Substitutions in a minibinder against a putative quinol monooxygenase

The target, a putative quinol monooxygenase from Actinomycetes: MDLKLGVLALLEAKPEKAAEVKEFLIGGKEVVDREPGTRTWYAFQIDDTHFGIFDSFADGDARRAHLGGEIPKALGEVGPGLLAKEPELHTVDLLAVKREKGDVPS

The starting binder, 76 residues long: MSERIEEILRRLREVSDPRAVFVARGYLGIFPGMSEEELRRKLRRVVGRFARNEEDRRRAREIAEELVEEARRLRQ

Backbone model:
């Protein structure tokens, strides 16, 4: 199924809370693993205090389900205590997607 | 998080849901940005919300109290 839509969240941690933000994002993986409509999910770190999440979806229903899920809900509740400012959120249309040829077992 | 907090969270995972652990970690991350009593209330609510039965709920709430006490010690 083609990936059509995404969400980009950019996060700036309070300097004294950077480790907590990192751990919070890492912990989100197990939660998102239970979201079948969230097809890819990347939590990343840009520098000591800047982080983000990028994820992708096949359709608007799947993206809507993720945006109503536990990760955004928890982020909205604890964000003011962890982040220097409000998250920067972008809903995006994916213009092109590249995947590796076939599956590569590890 | 301290190694002791991580150990307590692993035990919470065994009697509850990954979502409870995830949310609990968020609350612990902002403490002491809320009172100890507010932290206790939030942790008890989230672990109870995701418990599958009454026995696990009881165990999860005991673990939530351990988290509160350890957070207090670390944030003196």
């Amino acid at each position: 199924m083609d990936l059509k839509l995404g969400v980009l969240a950019l996060l700036e941690a309070k300097p004294e809370k950077a480790a907590e933000v990192k751990e919070f994002l890492i912990g989100g993986k197990e939660v998102v693993d239970r979201e079948p409509g969230t097809r890819t999910w990347y939590a990343f770190q840009i520098d000591d205090t800047h982080f983000g999440i990028f994820d992708s979806f096949a359709d608007g229903d799947a993206r809507r389900a993720h945006l109503g899920g536990e990760i955004p809900k928890a982020l909205g509740e604890v964000g003011p205590g962890l982040l220097a400012k409000e998250p920067e959120l972008h809903t995006v249309d994916l213009l092109a997607v590249k995947r590796e040829k076939g599956d590569v077992p590890s | 998080m301290s190694e002791r907090i991580e150990e307590i969270l692993r035990r919470l995972r065994e009697v509850s849901d990954p979502r409870a652990v995830f949310v609990a970690r968020g609350y612990l991350g902002i403490f002491p940005g809320m009172s100890e009593e507010e932290l206790r209330r939030k942790l008890r609510r989230v672990v109870g919300r995701f418990a599958r039965n009454e026995e696990d709920r009881r165990r999860a709430r005991e673990i939530a109290e351990e988290l509160v006490e350890e957070a207090r010690r670390l944030r003196q």

The site is mostly helical. Target Phe24, Gly27, Gly28, Val31, Ile71, Ala74, Val78, Gly81 and Leu82 form a nonpolar surface, bordered by charged residues including Lys17, Glu23, Glu30, Arg34, Glu70 and Glu77. The binder's second helix lies across it, and its third reaches Glu70 and Glu77. Every structure and outcome here is computed, and none is measured. Each candidate is made from, and compared with, the best design so far.

If the starting binder acquires Arg19Met, which way would binding move? Prediction: sharply downward. Binder Arg19, in the second helix, rests against target Val31 and Glu70; with methionine, no reliable complex emerges. A nonpolar chain alone seems insufficient, perhaps because arginine's charge suits the nearby glutamate.

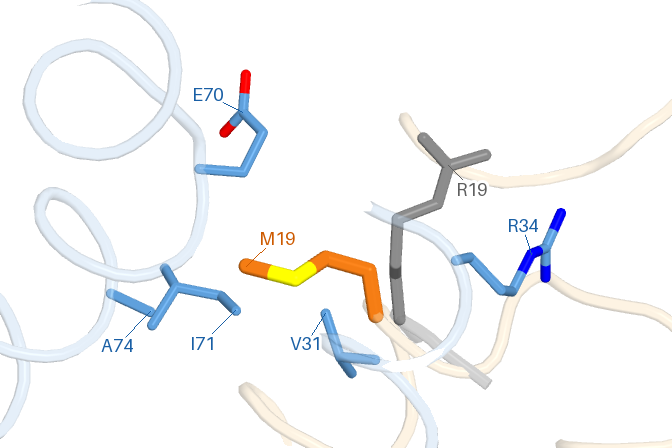
Arg19Met near target Val31 and Glu70, with the old side chain gray, the new one orange and target residues blue. Dashes in these pictures mark polar contacts in a single prediction; the text goes by what most predictions agree on, which may be fewer bonds.

Is Phe22Ile deleterious to binding? Prediction: yes, plainly. Binder Phe22, in the same helix, covers target Phe24, Gly27, Gly28, Val31, Ile71 and Ala74. Isoleucine loses Gly28 and Ile71, and although its neighbours gain some packing, binder Arg49 loses its salt bridge to Glu70. A flat ring probably fits better over the glycines, which have no side chains.

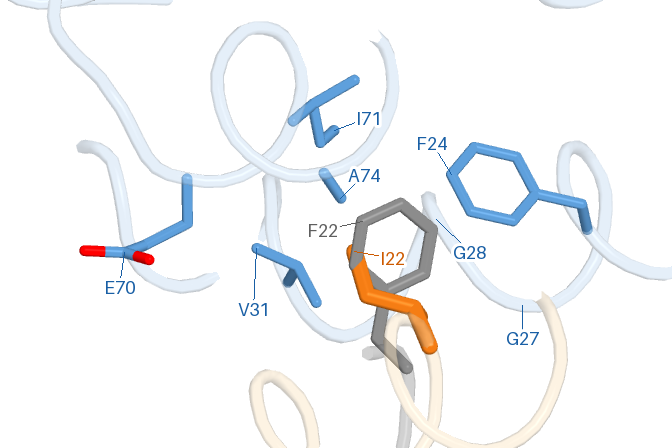
Phe22Ile with target Phe24, Gly27, Gly28, Val31 and Ile71.

Might a candidate with Arg25His and Glu54Pro bind more poorly? Prediction: yes, far more poorly. Binder Arg25 lies against target Glu23, while Glu54, in the fourth helix, makes no lasting contact. The candidate cannot be placed confidently. Histidine's shorter reach or proline's effect on the helix could be responsible.

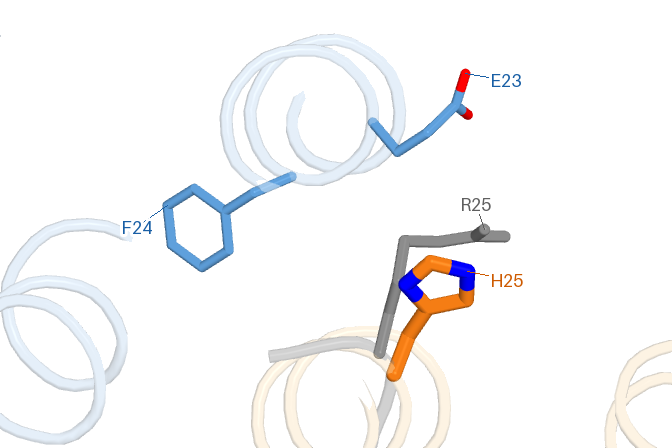
Arg25His beside target Glu23 and Phe24.

What do Pro18Phe and Arg19Glu together do to affinity? Prediction: they lower it greatly. Binder Pro18 sits against target Glu30 and Arg34, and with both substitutions the binding mode becomes uncertain. Phenylalanine may crowd that edge, and glutamate may repel target Glu70; their effects cannot be separated.

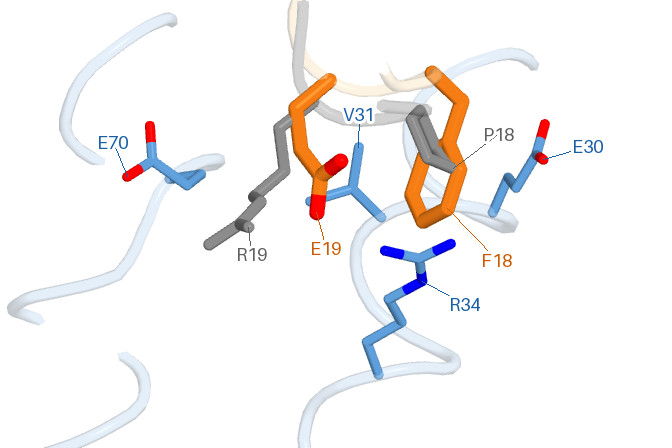
Pro18Phe and Arg19Glu among target Glu30, Val31, Arg34 and Glu70.

Suppose the binder takes on Gly29Ala and Ile30Ser: where would binding go? Prediction: downward. Late in the second helix, Ala29 keeps the backbone hydrogen bond to target Lys17 and adds contact with Glu20 and Leu82. Ser30, however, only grazes Val78, Gly81 and Leu82, which isoleucine covered. A small polar group on that nonpolar patch is the likelier cause.

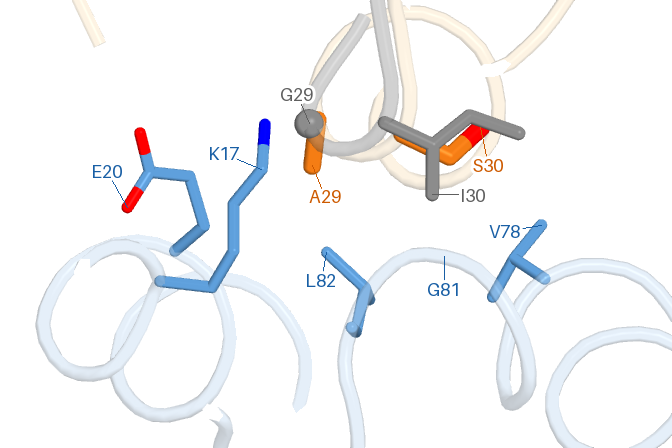
Gly29Ala and Ile30Ser with target Lys17, Glu20, Val78 and Leu82.

Are Arg25Asn and Phe31Glu harmful to binding? Prediction: yes, severely. Binder Arg25 meets target Glu23, Phe31 just brushes Lys17, and replacing both leaves no dependable model of the complex. Asparagine lacks arginine's length and charge, but losing the ring at position 31 may also matter.

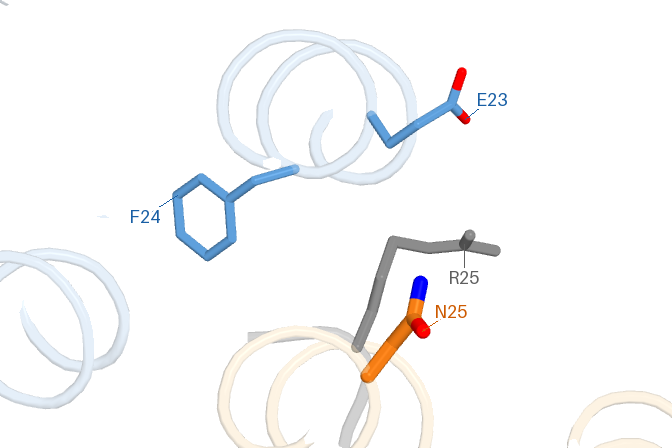
Arg25Asn near target Glu23 and Phe24.

Should we expect poorer binding with Gly26Ala and Ile30Ala? Prediction: no, it should be similar. Binder Ala26 packs against target Phe24 and Val78, which glycine scarcely reached, while Ala30 keeps Val78 and Leu82 but loses Gly81. Elsewhere, Arg25 gains a salt bridge to Glu23, Met1 loses its hydrogen bond there, and Phe22 leaves Ala74. Gains and losses may cancel, and the starting design stays in place.

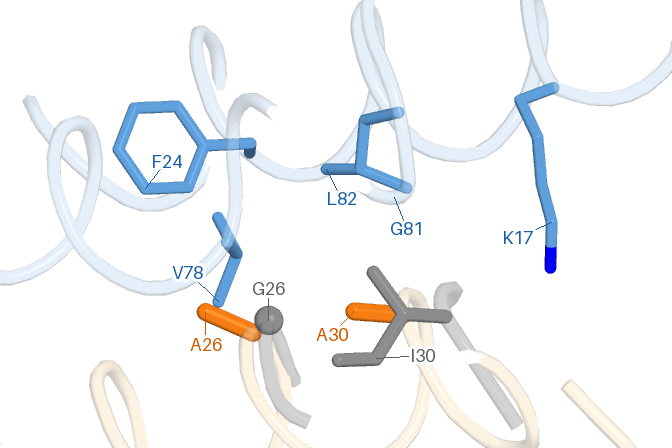
Gly26Ala and Ile30Ala with target Phe24, Val78, Gly81 and Leu82.

What does Ile30Val do to affinity? Prediction: it raises it. Valine keeps all of isoleucine's packing on target Val78, Gly81 and Leu82, and its backbone now hydrogen bonds to Lys17. Being one carbon smaller but still nonpolar, it may let the helix settle closer. This becomes the best design so far.

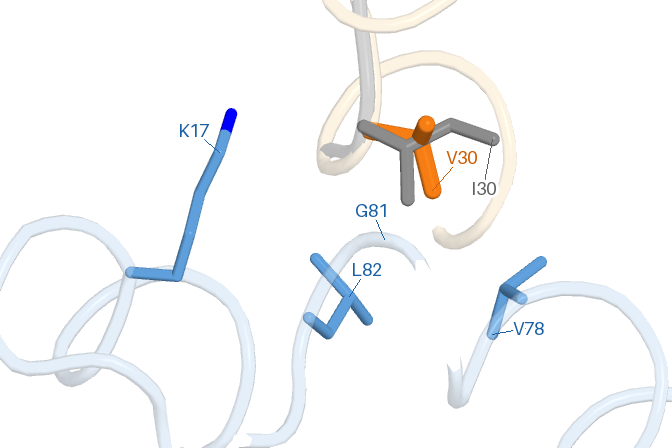
Ile30Val with target Lys17, Val78, Gly81 and Leu82.

If that design acquires Gly29Met and Val68Ile, which way would binding move? Prediction: upward. Binder Met29 keeps the backbone bond to target Lys17 and spreads across Glu20, Glu23, Phe24 and Leu82. Arg25 gains a salt bridge to Glu23, though Val30 loses its bond to Lys17. Position 68, in the fourth helix, has no steady target contact before or after. Methionine filling empty space is a plausible explanation, but it is not tested alone. Both substitutions carry forward.

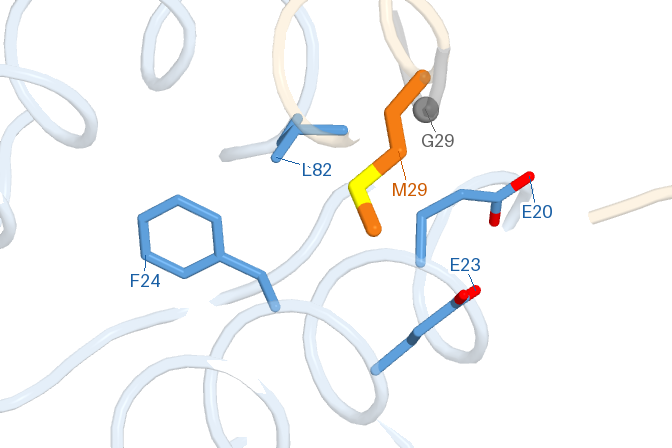
Gly29Met with target Glu20, Glu23, Phe24 and Leu82.

Is the pair Arg19Ala and Phe22His deleterious? Prediction: yes, strongly. Binder Ala19 hardly reaches target Val31, where arginine packed, and His22 gives up Gly28 and Ala74. Histidine is flat but smaller and more polar than phenylalanine, so either substitution could weaken the nonpolar contact.

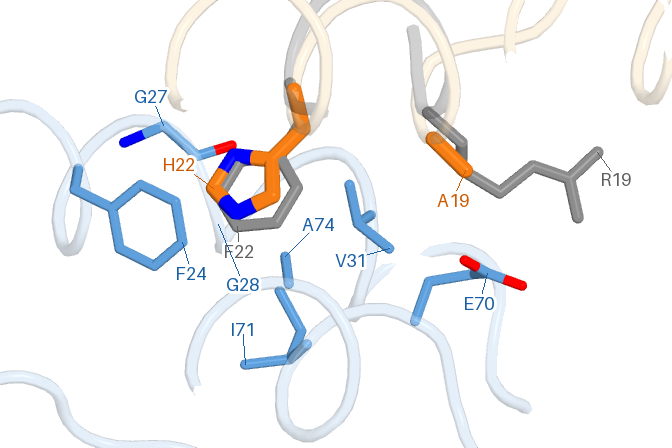
Arg19Ala and Phe22His with target Gly28, Val31 and Ala74.

Might Arg25Trp bind more poorly? Prediction: yes, much more poorly. Binder Arg25 both packs against target Glu23 and pairs with its charge; tryptophan yields no convincing bound arrangement. Together with the histidine and asparagine candidates, this suggests a need for a long, positive side chain.

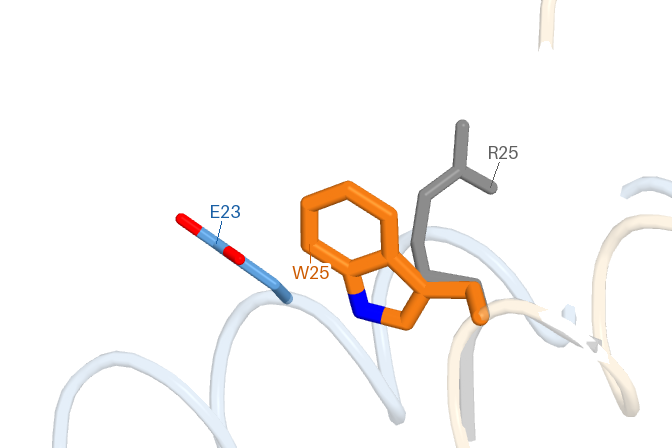
Arg25Trp beside target Glu23.

What does Arg45Asn do to affinity? Prediction: nothing meaningful. Neither side chain at this position in the binder's third helix holds a steady target contact, so there is probably little to lose. Arginine is retained.

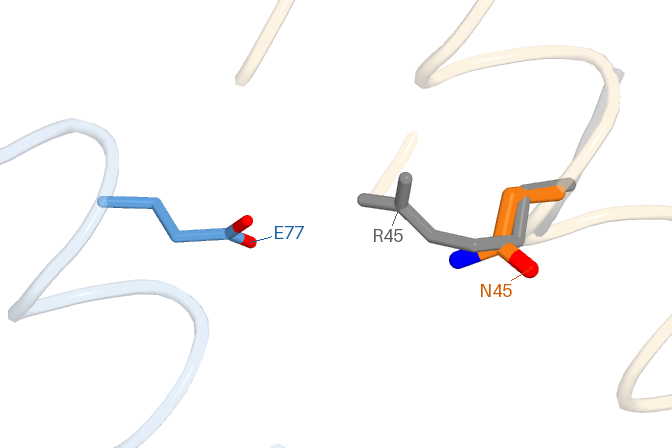
Arg45Asn near target Glu77.

With Phe22Pro, where would binding go? Prediction: steeply downward. No trustworthy complex is modelled. Proline removes the ring that covers target Phe24, Gly27, Gly28 and their neighbours, and it may also distort the binder's main contact helix.

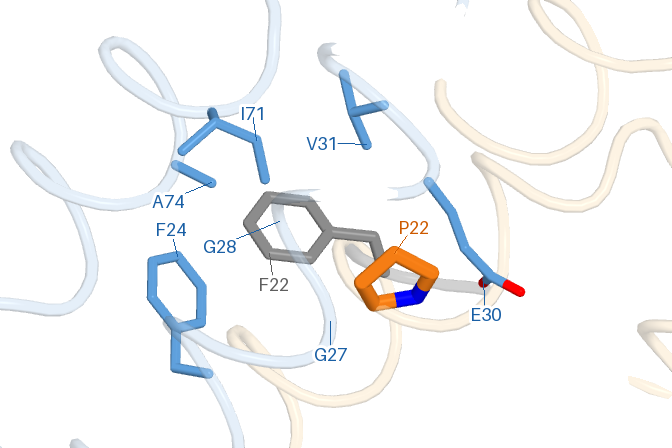
Phe22Pro with target Phe24, Gly27, Gly28 and Val31.

Do Phe22Met and Lys42His damage binding? Prediction: yes, badly. Binder Lys42, in the third helix, forms a salt bridge to target Glu77, which the shorter, mostly neutral histidine is unlikely to keep. Flexible methionine may also replace the rigid ring poorly. With no confident placement, neither can be singled out.

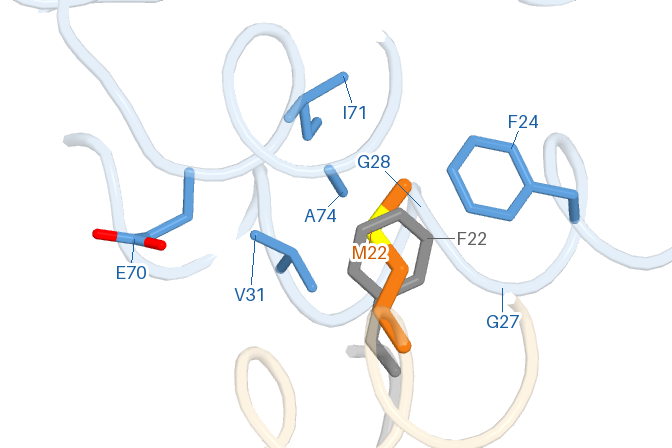
Phe22Met with target Phe24, Gly27, Val31 and Ile71.

Should Phe22Leu be expected to bind more poorly? Prediction: yes, far more poorly. Leucine holds target Phe24, Gly27, Gly28 and Val31 but loses Ile71 and Ala74. As with isoleucine, nonpolar character seems insufficient without the ring's breadth, though the contacts do not explain the size of the drop.

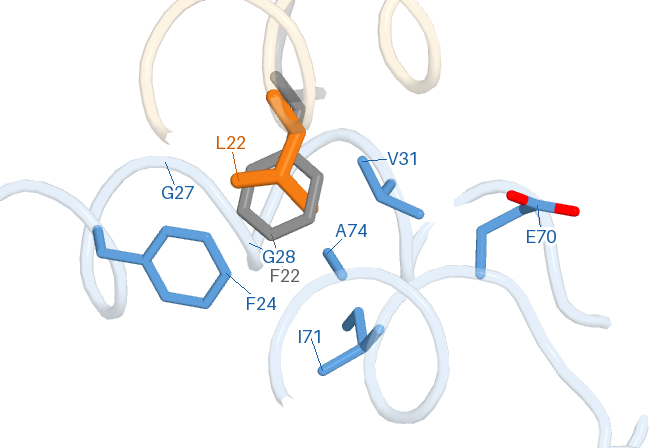
Phe22Leu with target Phe24, Gly28, Ile71 and Ala74.

What do Ser16Thr and Pro32Glu do to affinity? Prediction: they raise it. Binder position 16, in a loop, makes no lasting target contact either way. Pro32, at the end of the second helix, had none, but Glu32 forms a salt bridge to target Lys17. That charge pair may explain the gain, although threonine could contribute. Both are kept.

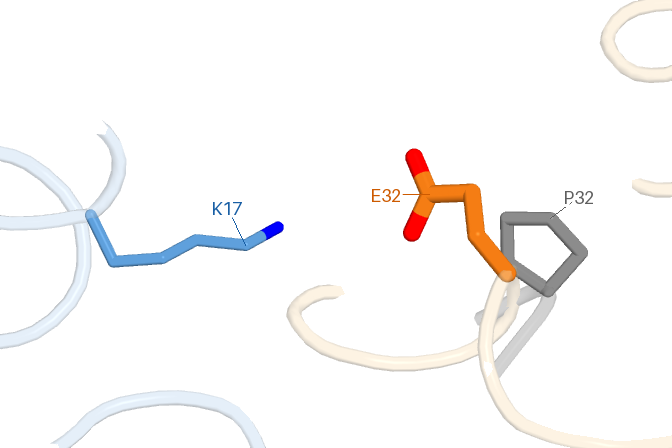
Pro32Glu beside target Lys17.

This candidate is the best overall, combining Ser16Thr, Gly29Met, Ile30Val, Pro32Glu and Val68Ile. It has a confidently modelled interface and is predicted to bind far better than the start.

Its sequence: MSERIEEILRRLREVTDPRAVFVARGYLMVFEGMSEEELRRKLRRVVGRFARNEEDRRRAREIAEELIEEARRLRQ

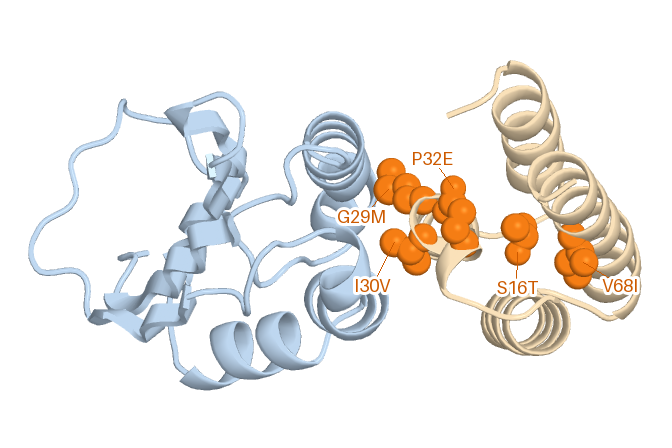
The final complex, with the target pale blue, the binder pale orange and side chains that differ from the start as orange spheres.

What does this target want from a binder? The predictions favor a nonpolar centre on the binder's second helix: phenylalanine at 22 over target Gly27 and Gly28, compact valine at 30 against Val78 and Leu82, and probably a long, flexible methionine at 29 reaching Phe24. Around it, they favor arginine at 19 against Val31, arginine at 25 paired with Glu23, and probably glutamate at 32 paired with Lys17. Binder Tyr27, Lys42 and, in the final model, Arg45 meet target Glu77, while Arg13 and Arg49 pair with Glu30 and Glu70; of these, only Arg45 is varied alone, to little effect. The predictions argue against replacing Phe22, Arg19 or Arg25 and, less firmly, against a small polar residue at 30.